Antibody Fv variants against UPF0349 protein AUC31_04210

The target was AUC31_04210, a small bacterial protein of the UPF0349 family. Its site was a helical face of mixed charged and hydrophobic side chains, bordered by loops. All structures and binding outcomes here were predicted, and none was measured.

Target sequence: MNPIIEFCMSNLANGSEESFAKLEQDPNLDVLEYGCLSYCSQCAESLFALVNGEIVEADTPEELTKKIYEFIEENPLF

Starting Fv: VH: EVTLKESGPALVKPTQTLTLTCTFSGFSLSTVFVGIGWIRQPPGKALEWLANIDSNDNKYYNPSLKNRLTISKDTSKNQVVLTMTNMDPVDTATYYCARIRSFSFDVWGQGTMVTVSS VL: DIQMTQSPSSLSASVGDRVTITCLASEDISFFLAWYQQKPGKAPKLLIYAADDLQSGVPSRFSGSGSGTDYTLTISSLQPEDFATYYCQQSYDYPLTFGGGTKVEIK

Structure prediction before any mutation:
Amino acid sequence: MNPIIEFCMSNLANGSEESFAKLEQDPNLDVLEYGCLSYCSQCAESLFALVNGEIVEADTPEELTKKIYEFIEENPLF
Amino acid sequence: EVTLKESGPALVKPTQTLTLTCTFSGFSLSTVFVGIGWIRQPPGKALEWLANIDSNDNKYYNPSLKNRLTISKDTSKNQVVLTMTNMDPVDTATYYCARIRSFSFDVWGQGTMVTVSS
Amino acid sequence: DIQMTQSPSSLSASVGDRVTITCLASEDISFFLAWYQQKPGKAPKLLIYAADDLQSGVPSRFSGSGSGTDYTLTISSLQPEDFATYYCQQSYDYPLTFGGGTKVEIK
Repeated sequence: MNPIIEFCMSNLANGSEESFAKLEQDPNLDVLEYGCLSYCSQCAESLFALVNGEIVEADTPEELTKKIYEFIEENPLF
Repeated sequence: EVTLKESGPALVKPTQTLTLTCTFSGFSLSTVFVGIGWIRQPPGKALEWLANIDSNDNKYYNPSLKNRLTISKDTSKNQVVLTMTNMDPVDTATYYCARIRSFSFDVWGQGTMVTVSS
Repeated sequence: DIQMTQSPSSLSASVGDRVTITCLASEDISFFLAWYQQKPGKAPKLLIYAADDLQSGVPSRFSGSGSGTDYTLTISSLQPEDFATYYCQQSYDYPLTFGGGTKVEIK
């Protein structure tokens, strides 16, 4: 079962697009985008995604990608 | 305890096909984000990546080897097999298999020396 | 292909010295970098993954740092058992590539 990574379209426009593009290349992830994830305050203040429903945020797309993979390692599905 | 061990011939003649088997224990290839990679090292030279296979059967090969490589797994036997065709003396090296976690080779086998000679 | 340039190719240092090894990637690899130690006749051993994360069982005198294209392995106080060759490796994009190695010799 692949981890699910969810991005908000507004946050993609604010700078998380490079993280989305990198993660989308990984066939072991289910990467999805939505118009609204109900995290409007995070959307305005940082780059973020949801990893299996949990928020992960960072200041740059490269740091966001690193933190997402660290989160997956620390929180294995099995 | 996680272990890996390479097995195969120590001597191969030019043009022959090399088949190496990695037998591992202490983990399963059914776990997402776990994989097995093959790396070689010619005597006195740097490490060179050959191929990876992951739990979802995604396969990746070093393009510098011009489609000479095939990697496969048998999850029931805890084995990964690498086949390399058309061996040449420049392919003389120690061949390692290693577990992939966190995009790194975190546990390595002891390596097996393969000599390609007439 | 992403090329990894490792420097220096060799160095000699005394026990207790601070040793720094540099790895330069030909393009941004976004923390997708590992460091390995290899002693003569042995398989490589993972030291650092994700640029700065210490592998379990590795002494804390080893640390990794860097971002973008420039990465560094530091040994804060060199010990006699640290005599080895060190390799960096990027995992940002295929093919996976290693640096040329840095041989550390104890004076």

Numbering ran sequentially along each chain. The starting heavy chain placed Phe33 against target Tyr69 and Ile72, while its CDR-H2 residues Asp54, Asn56 and Asn58 hydrogen-bonded to target Asn28. The light chain lay across target Lys22, Glu62 and Lys66. This Fv was the first baseline, the best design so far, from which each new design was made and against which it was judged.

Design 1 combined heavy Phe33Tyr and Tyr60Met. Heavy Phe33, in CDR-H1, had rested against target Pro3, Asn28, Leu29, Tyr69 and Ile72, while heavy Tyr60 had grazed target Pro27. The design was predicted to bind far worse. No reliable pose emerged, leaving it unclear whether the added hydroxyl or the lost ring was responsible.

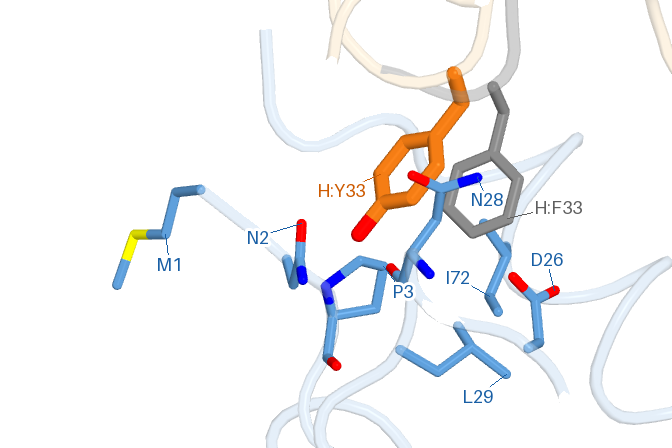
Heavy Phe33Tyr overlaid on the baseline pose, with the old side chain gray, the new one orange and target residues, including Pro3, Asn28 and Ile72, blue. In every panel, a dashed line is a polar contact in that particular model; the text counts only contacts that most of the models share.

Design 2 made heavy Val32Asp and Asp54Leu. The valine had brushed the target's N-terminus and Asn28, and the aspartate had hydrogen-bonded to that asparagine. The pair was computed to be strongly unfavorable, with no dependable placement. Leucine's side chain cannot keep that bond, a plausible cost, though the new charge at heavy position 32 may also have mattered.

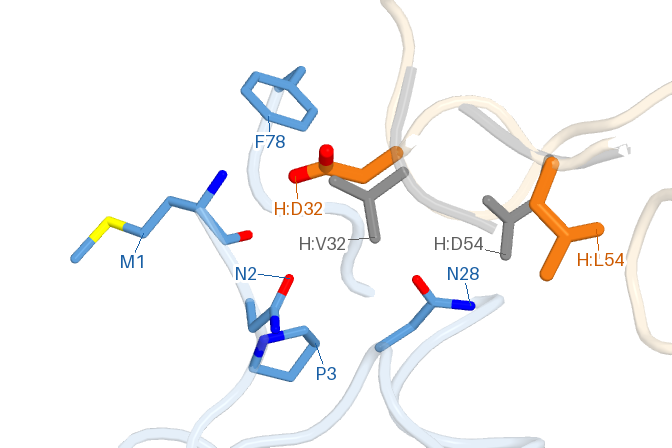
Heavy Val32Asp and Asp54Leu on the baseline pose, near target Asn2, Pro3 and Asn28.

Design 3 tried heavy Thr31Ile, at a CDR-H1 position with no consistent target contact. Predicted binding was essentially unchanged, and the baseline stayed. Isoleucine found no lasting partner either, probably because the position lay at the edge of the interface.

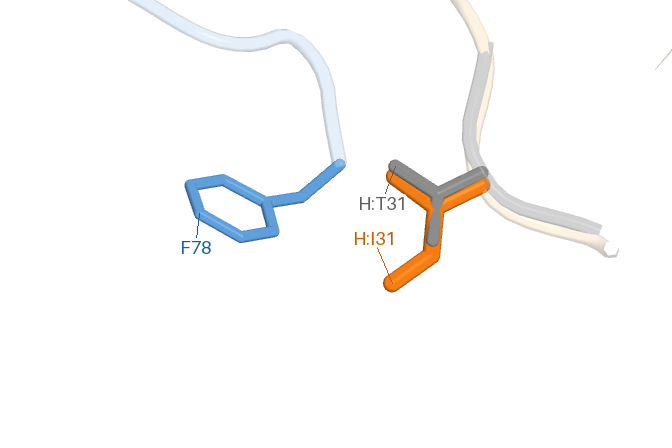
Heavy Thr31Ile with target Phe78.

Design 4 paired heavy Val32Ala and Asp54Ile, replacing the valine near target Pro3 and the aspartate bonded to target Asn28. These changes were expected to reduce affinity sharply, and the complex could not be modelled with confidence. As in design 2, a hydrocarbon had replaced a hydrogen-bonding group at heavy position 54, but neither design isolated that effect.

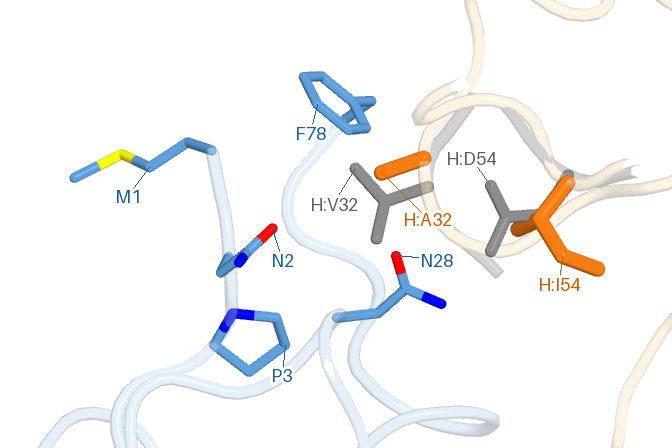
Heavy Val32Ala and Asp54Ile on the baseline pose, beside target Pro3 and Asn28.

Design 5 introduced heavy Asn58Glu and light Phe32Tyr. The asparagine had touched target Pro27 and bonded to Asn28; the CDR-L1 phenylalanine had lain against target Lys22, Thr65 and Tyr69. Much worse binding was predicted. Without a trustworthy pose, the effects of the new charge and the new hydroxyl could not be traced.

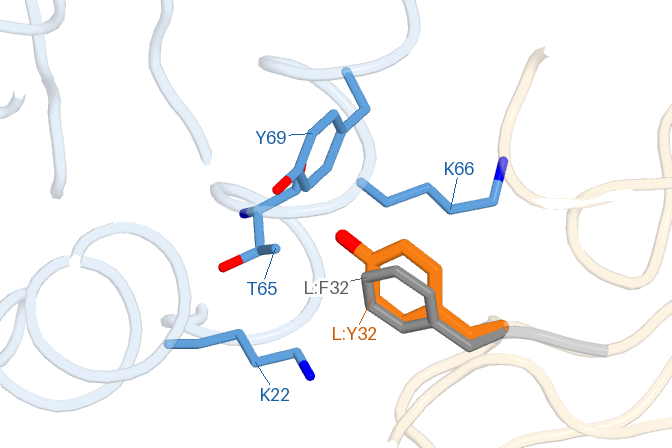
Light Phe32Tyr on the baseline pose, among target Lys22, Thr65 and Tyr69.

Design 6 carried light Tyr49Leu in the framework and Ala50Gly in CDR-L2. The old residues had only skimmed target Glu73 and Lys66, respectively. Together the changes were expected to hurt. The pose was uncertain and such faint contacts explained little, although smaller side chains might have loosened CDR-L2.

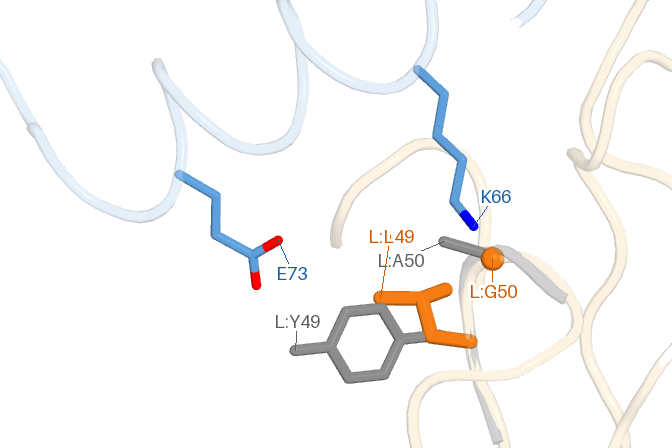
Light Tyr49Leu and Ala50Gly with target Lys66 and Glu73.

Design 7 made light Phe32Ile alone, replacing the ring that met target Lys22, Thr65 and Tyr69. This was predicted to diminish binding greatly, and no convincing pose was found. A branched aliphatic group probably could not reproduce the ring's broad, flat contact. Design 5 had left open whether even tyrosine would fit.

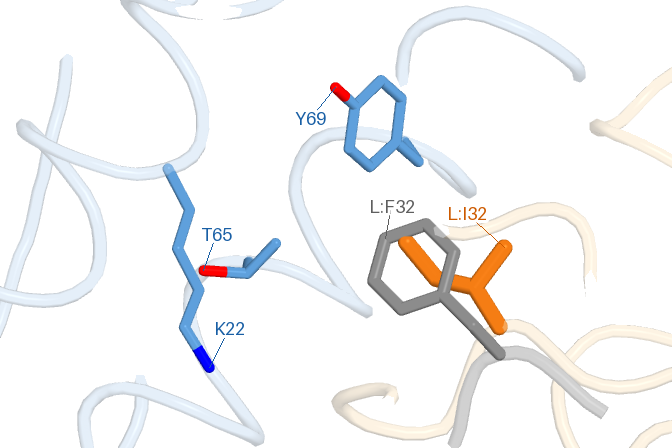
Light Phe32Ile beside target Lys22, Thr65 and Tyr69.

Design 8 altered CDR-H3 with heavy Ser102Asn and Phe103Val. The serine had hydrogen-bonded to target Glu73, and the phenylalanine had leaned on target Tyr69. The combination was computed to be unfavorable. Asparagine touched the glutamate without bonding, and valine made no sustained contact. Light Ala50 and Asp53 gained packing against target Lys66 and Glu70, respectively, but apparently too little to offset those losses.

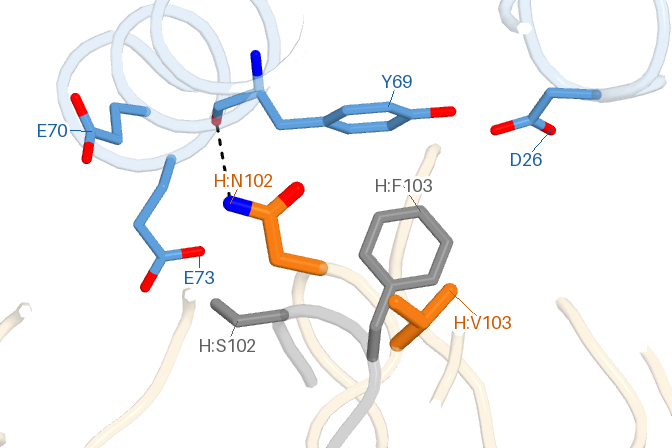
Heavy Ser102Asn and Phe103Val near target Tyr69 and Glu73.

Design 9 joined heavy Asp54Gln with light Ala50Gln. The aspartate had bonded to target Asn28, and the alanine had just reached target Lys66. A large drop in affinity was expected, and the binding geometry was unresolved. Both replacements were longer, so either could have crowded the interface.

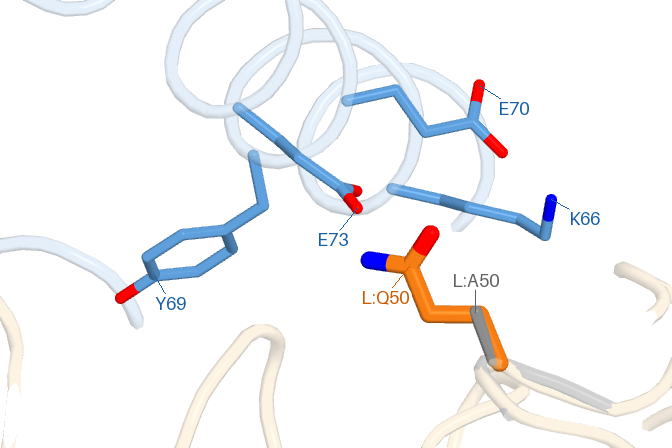
Light Ala50Gln on the baseline pose, with target Lys66, Tyr69, Glu70 and Glu73.

Design 10 tested heavy Asn58Ile, where asparagine had contacted target Pro27 and hydrogen-bonded to Asn28. The change was computed to be neutral and was not carried forward. Isoleucine kept the proline contact and lost the bond, suggesting that this bond was dispensable or that nonpolar packing made up for it.

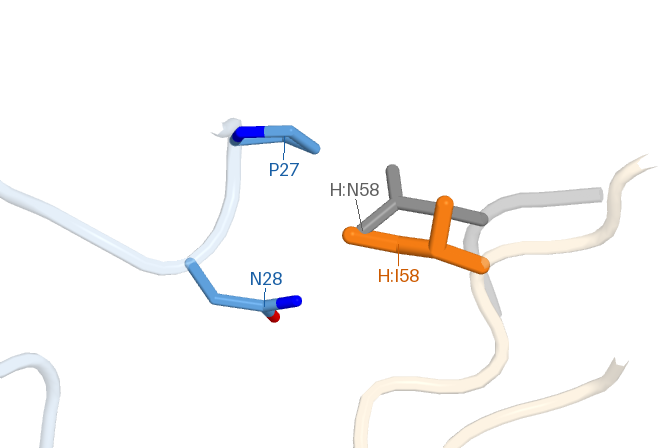
Heavy Asn58Ile beside target Pro27 and Asn28.

Design 11 combined heavy Phe33Tyr and Phe103Trp. Both old rings had touched target Tyr69, the first also meeting target Pro3, Asn28, Leu29 and Ile72. The design was predicted to bind worse. The new tyrosine hydrogen-bonded to target Asp26 but left Pro3, while tryptophan stayed against target Tyr69. Light Asp53 lost its salt bridge to target Lys66, so the bulkier pair may have shifted the Fv at a cost exceeding the new bond's value.

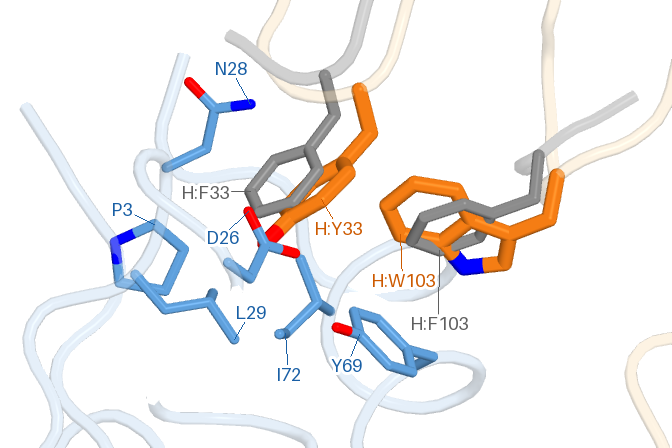
Heavy Phe33Tyr and Phe103Trp among target Pro3, Asp26, Tyr69 and Ile72.

Design 12 made light Phe31Arg and Asp52Tyr. The phenylalanine had covered target Glu62, Glu63 and Lys66; the aspartate had formed a salt bridge with that lysine while sitting near the like-charged target Glu70. The changes were expected to hurt badly. No pose was reliable, but removing an acid and adding a base near a lysine plausibly spoiled the charge pairing.

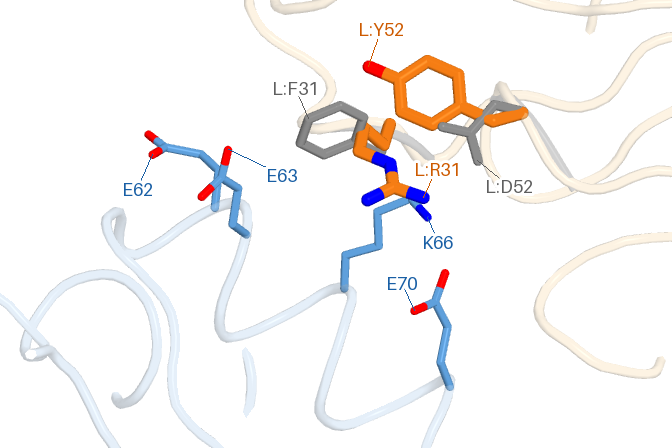
Light Phe31Arg and Asp52Tyr on the baseline pose, near target Glu62, Lys66 and Glu70.

Design 13 tried heavy Asp54Glu alone, lengthening the side chain bonded to target Asn28 by one methylene. It was computed to be highly unfavorable and gave no credible pose. Because the charge was preserved, aspartate's exact reach seemed important, consistent with the designs bearing leucine, isoleucine or glutamine there.

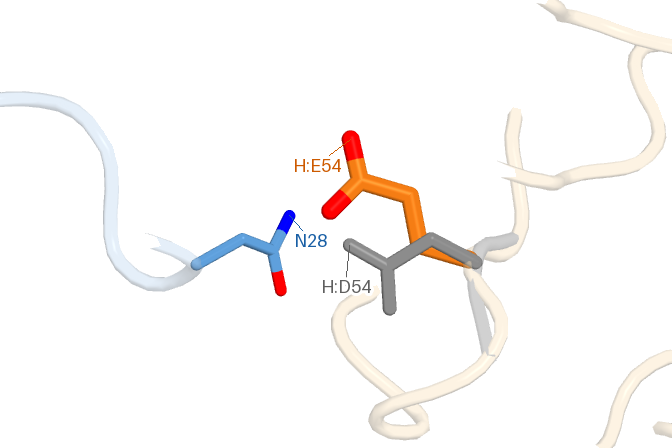
Heavy Asp54Glu on the baseline pose, next to target Asn28.

Design 14 paired heavy Phe33Leu with light Phe31Tyr. The heavy ring had met target Pro3, Asn28, Leu29, Tyr69 and Ile72, and the light ring target Glu62, Glu63 and Lys66. The pair was predicted to boost binding, making this the baseline. Leucine retained target Asn28, Tyr69 and Ile72, and tyrosine kept its predecessor's partners. Heavy Val32 now pressed against target Pro3, and heavy Arg101 against target Glu73. The smaller leucine may have let the heavy loops settle closer, though neither change was tested alone.

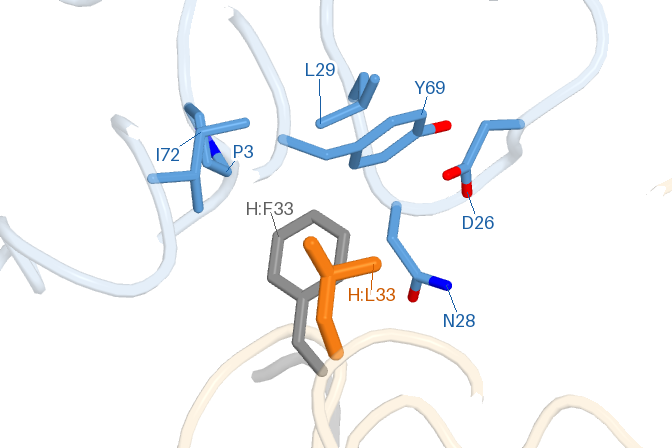
Heavy Phe33Leu among target Pro3, Asn28, Tyr69 and Ile72.

Design 15 introduced light Tyr31Phe, a reversion, and light Tyr92Asp in CDR-L3. The first tyrosine had touched target Glu62, Glu63 and Lys66; the second had rested on target Lys22, with a backbone hydrogen bond to it. The changes were expected to enhance affinity, and the baseline now carried heavy Leu33 and light Asp92. The aspartate kept the backbone bond and added a salt bridge to target Lys22. The restored phenylalanine met target Thr65 and Lys66, and light Ala50 gained a backbone hydrogen bond to the latter. Light Ser30 and Phe32 lost packing with target Glu62 and Thr65, respectively. The new charge pair was a likely contributor, although the reversion's share was not separated.

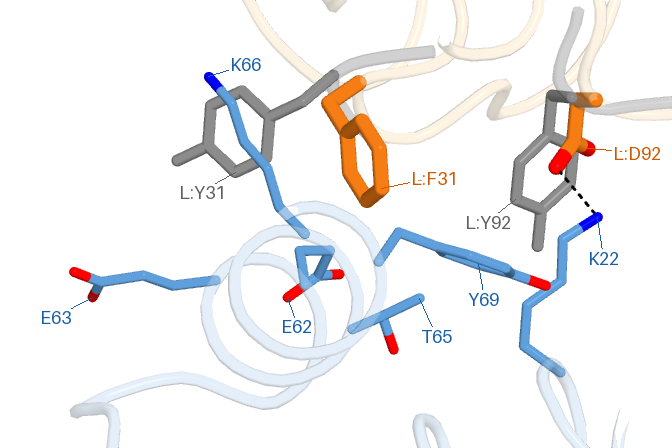
Light Tyr31Phe and Tyr92Asp with target Lys22, Glu62, Thr65 and Lys66.

Design 16 made heavy Thr31Ser and light Phe31Val. The threonine had grazed target Phe78, and the phenylalanine had lain on target Thr65 and Lys66. This design was predicted to bind much worse. Serine had no persistent partner, and valine scarcely reached the lysine. Heavy Leu33 lost target Asn28, though light Phe32 and Ala50 gained packing with target Thr65 and Lys66, respectively. Losing the ring seemed the likelier cause, since heavy position 31 had tolerated isoleucine, but the changes were not isolated.

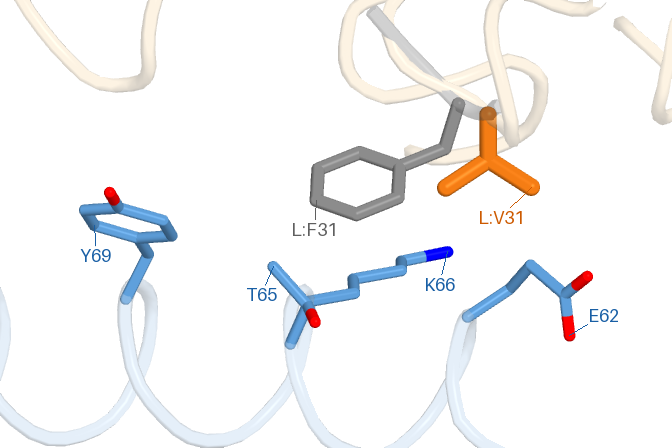
Light Phe31Val near target Thr65 and Lys66.

Design 17 tested light Ser30Trp in CDR-L1, where serine had made only glancing contact with target Glu62. The change was computed to be favorable and entered the baseline. Tryptophan spread across target Glu18, Lys22, Pro61, Glu62 and Thr65. Its indole probably buried the proline and the aliphatic stems of the charged residues, outweighing the loss of the backbone bond between light Asp92 and target Lys22, whose salt bridge remained.

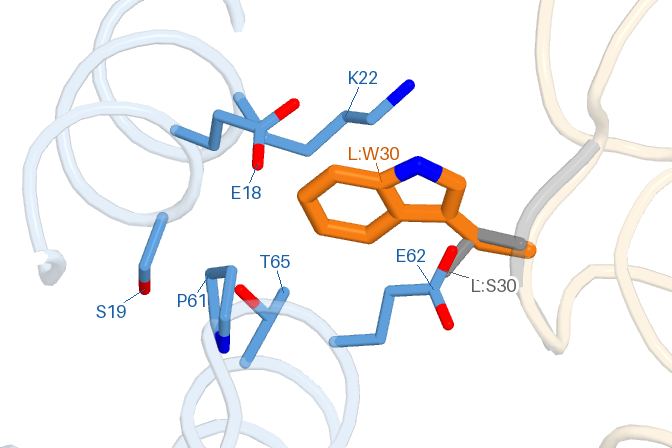
Light Ser30Trp among target Glu18, Lys22, Pro61, Glu62 and Thr65.

Design 17 was the best overall, differing from the start by heavy Phe33Leu, light Ser30Trp and light Tyr92Asp. It was predicted to bind far better than the starting Fv, and its interface was modelled with confidence.

Final Fv: VH: EVTLKESGPALVKPTQTLTLTCTFSGFSLSTVLVGIGWIRQPPGKALEWLANIDSNDNKYYNPSLKNRLTISKDTSKNQVVLTMTNMDPVDTATYYCARIRSFSFDVWGQGTMVTVSS VL: DIQMTQSPSSLSASVGDRVTITCLASEDIWFFLAWYQQKPGKAPKLLIYAADDLQSGVPSRFSGSGSGTDYTLTISSLQPEDFATYYCQQSDDYPLTFGGGTKVEIK

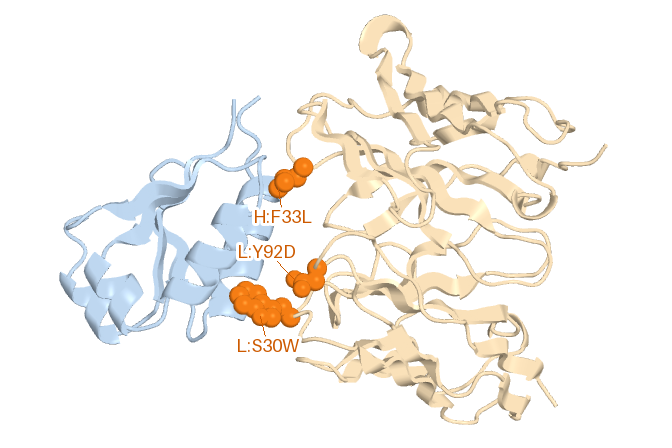
The final complex, with the target pale blue, the binder pale orange and side chains that differ from the start as orange spheres.

On the heavy chain, the predictions favored short polar groups around target Asn28, above all heavy Asp54, accompanied by Asn56 and the more replaceable Asn58. They favored hydrophobic cover for the target's Tyr69 and Ile72 patch from heavy Leu33 and Phe103, with heavy Ser102 hydrogen-bonding to target Glu73. On the light chain, they favored aromatic Trp30, Phe31 and Phe32 against the helices, and acids facing the lysines: light Asp92 for target Lys22, and light Asp52 and Asp53 for target Lys66.

The clearest things to avoid, by prediction, were lengthening heavy Asp54 and trading the ring of light Phe32 for isoleucine. Paired changes also argued, less directly, against enlarging the rings at heavy positions 33 and 103, putting valine at heavy 103 or light 31, and disturbing the charge pairing around target Lys66.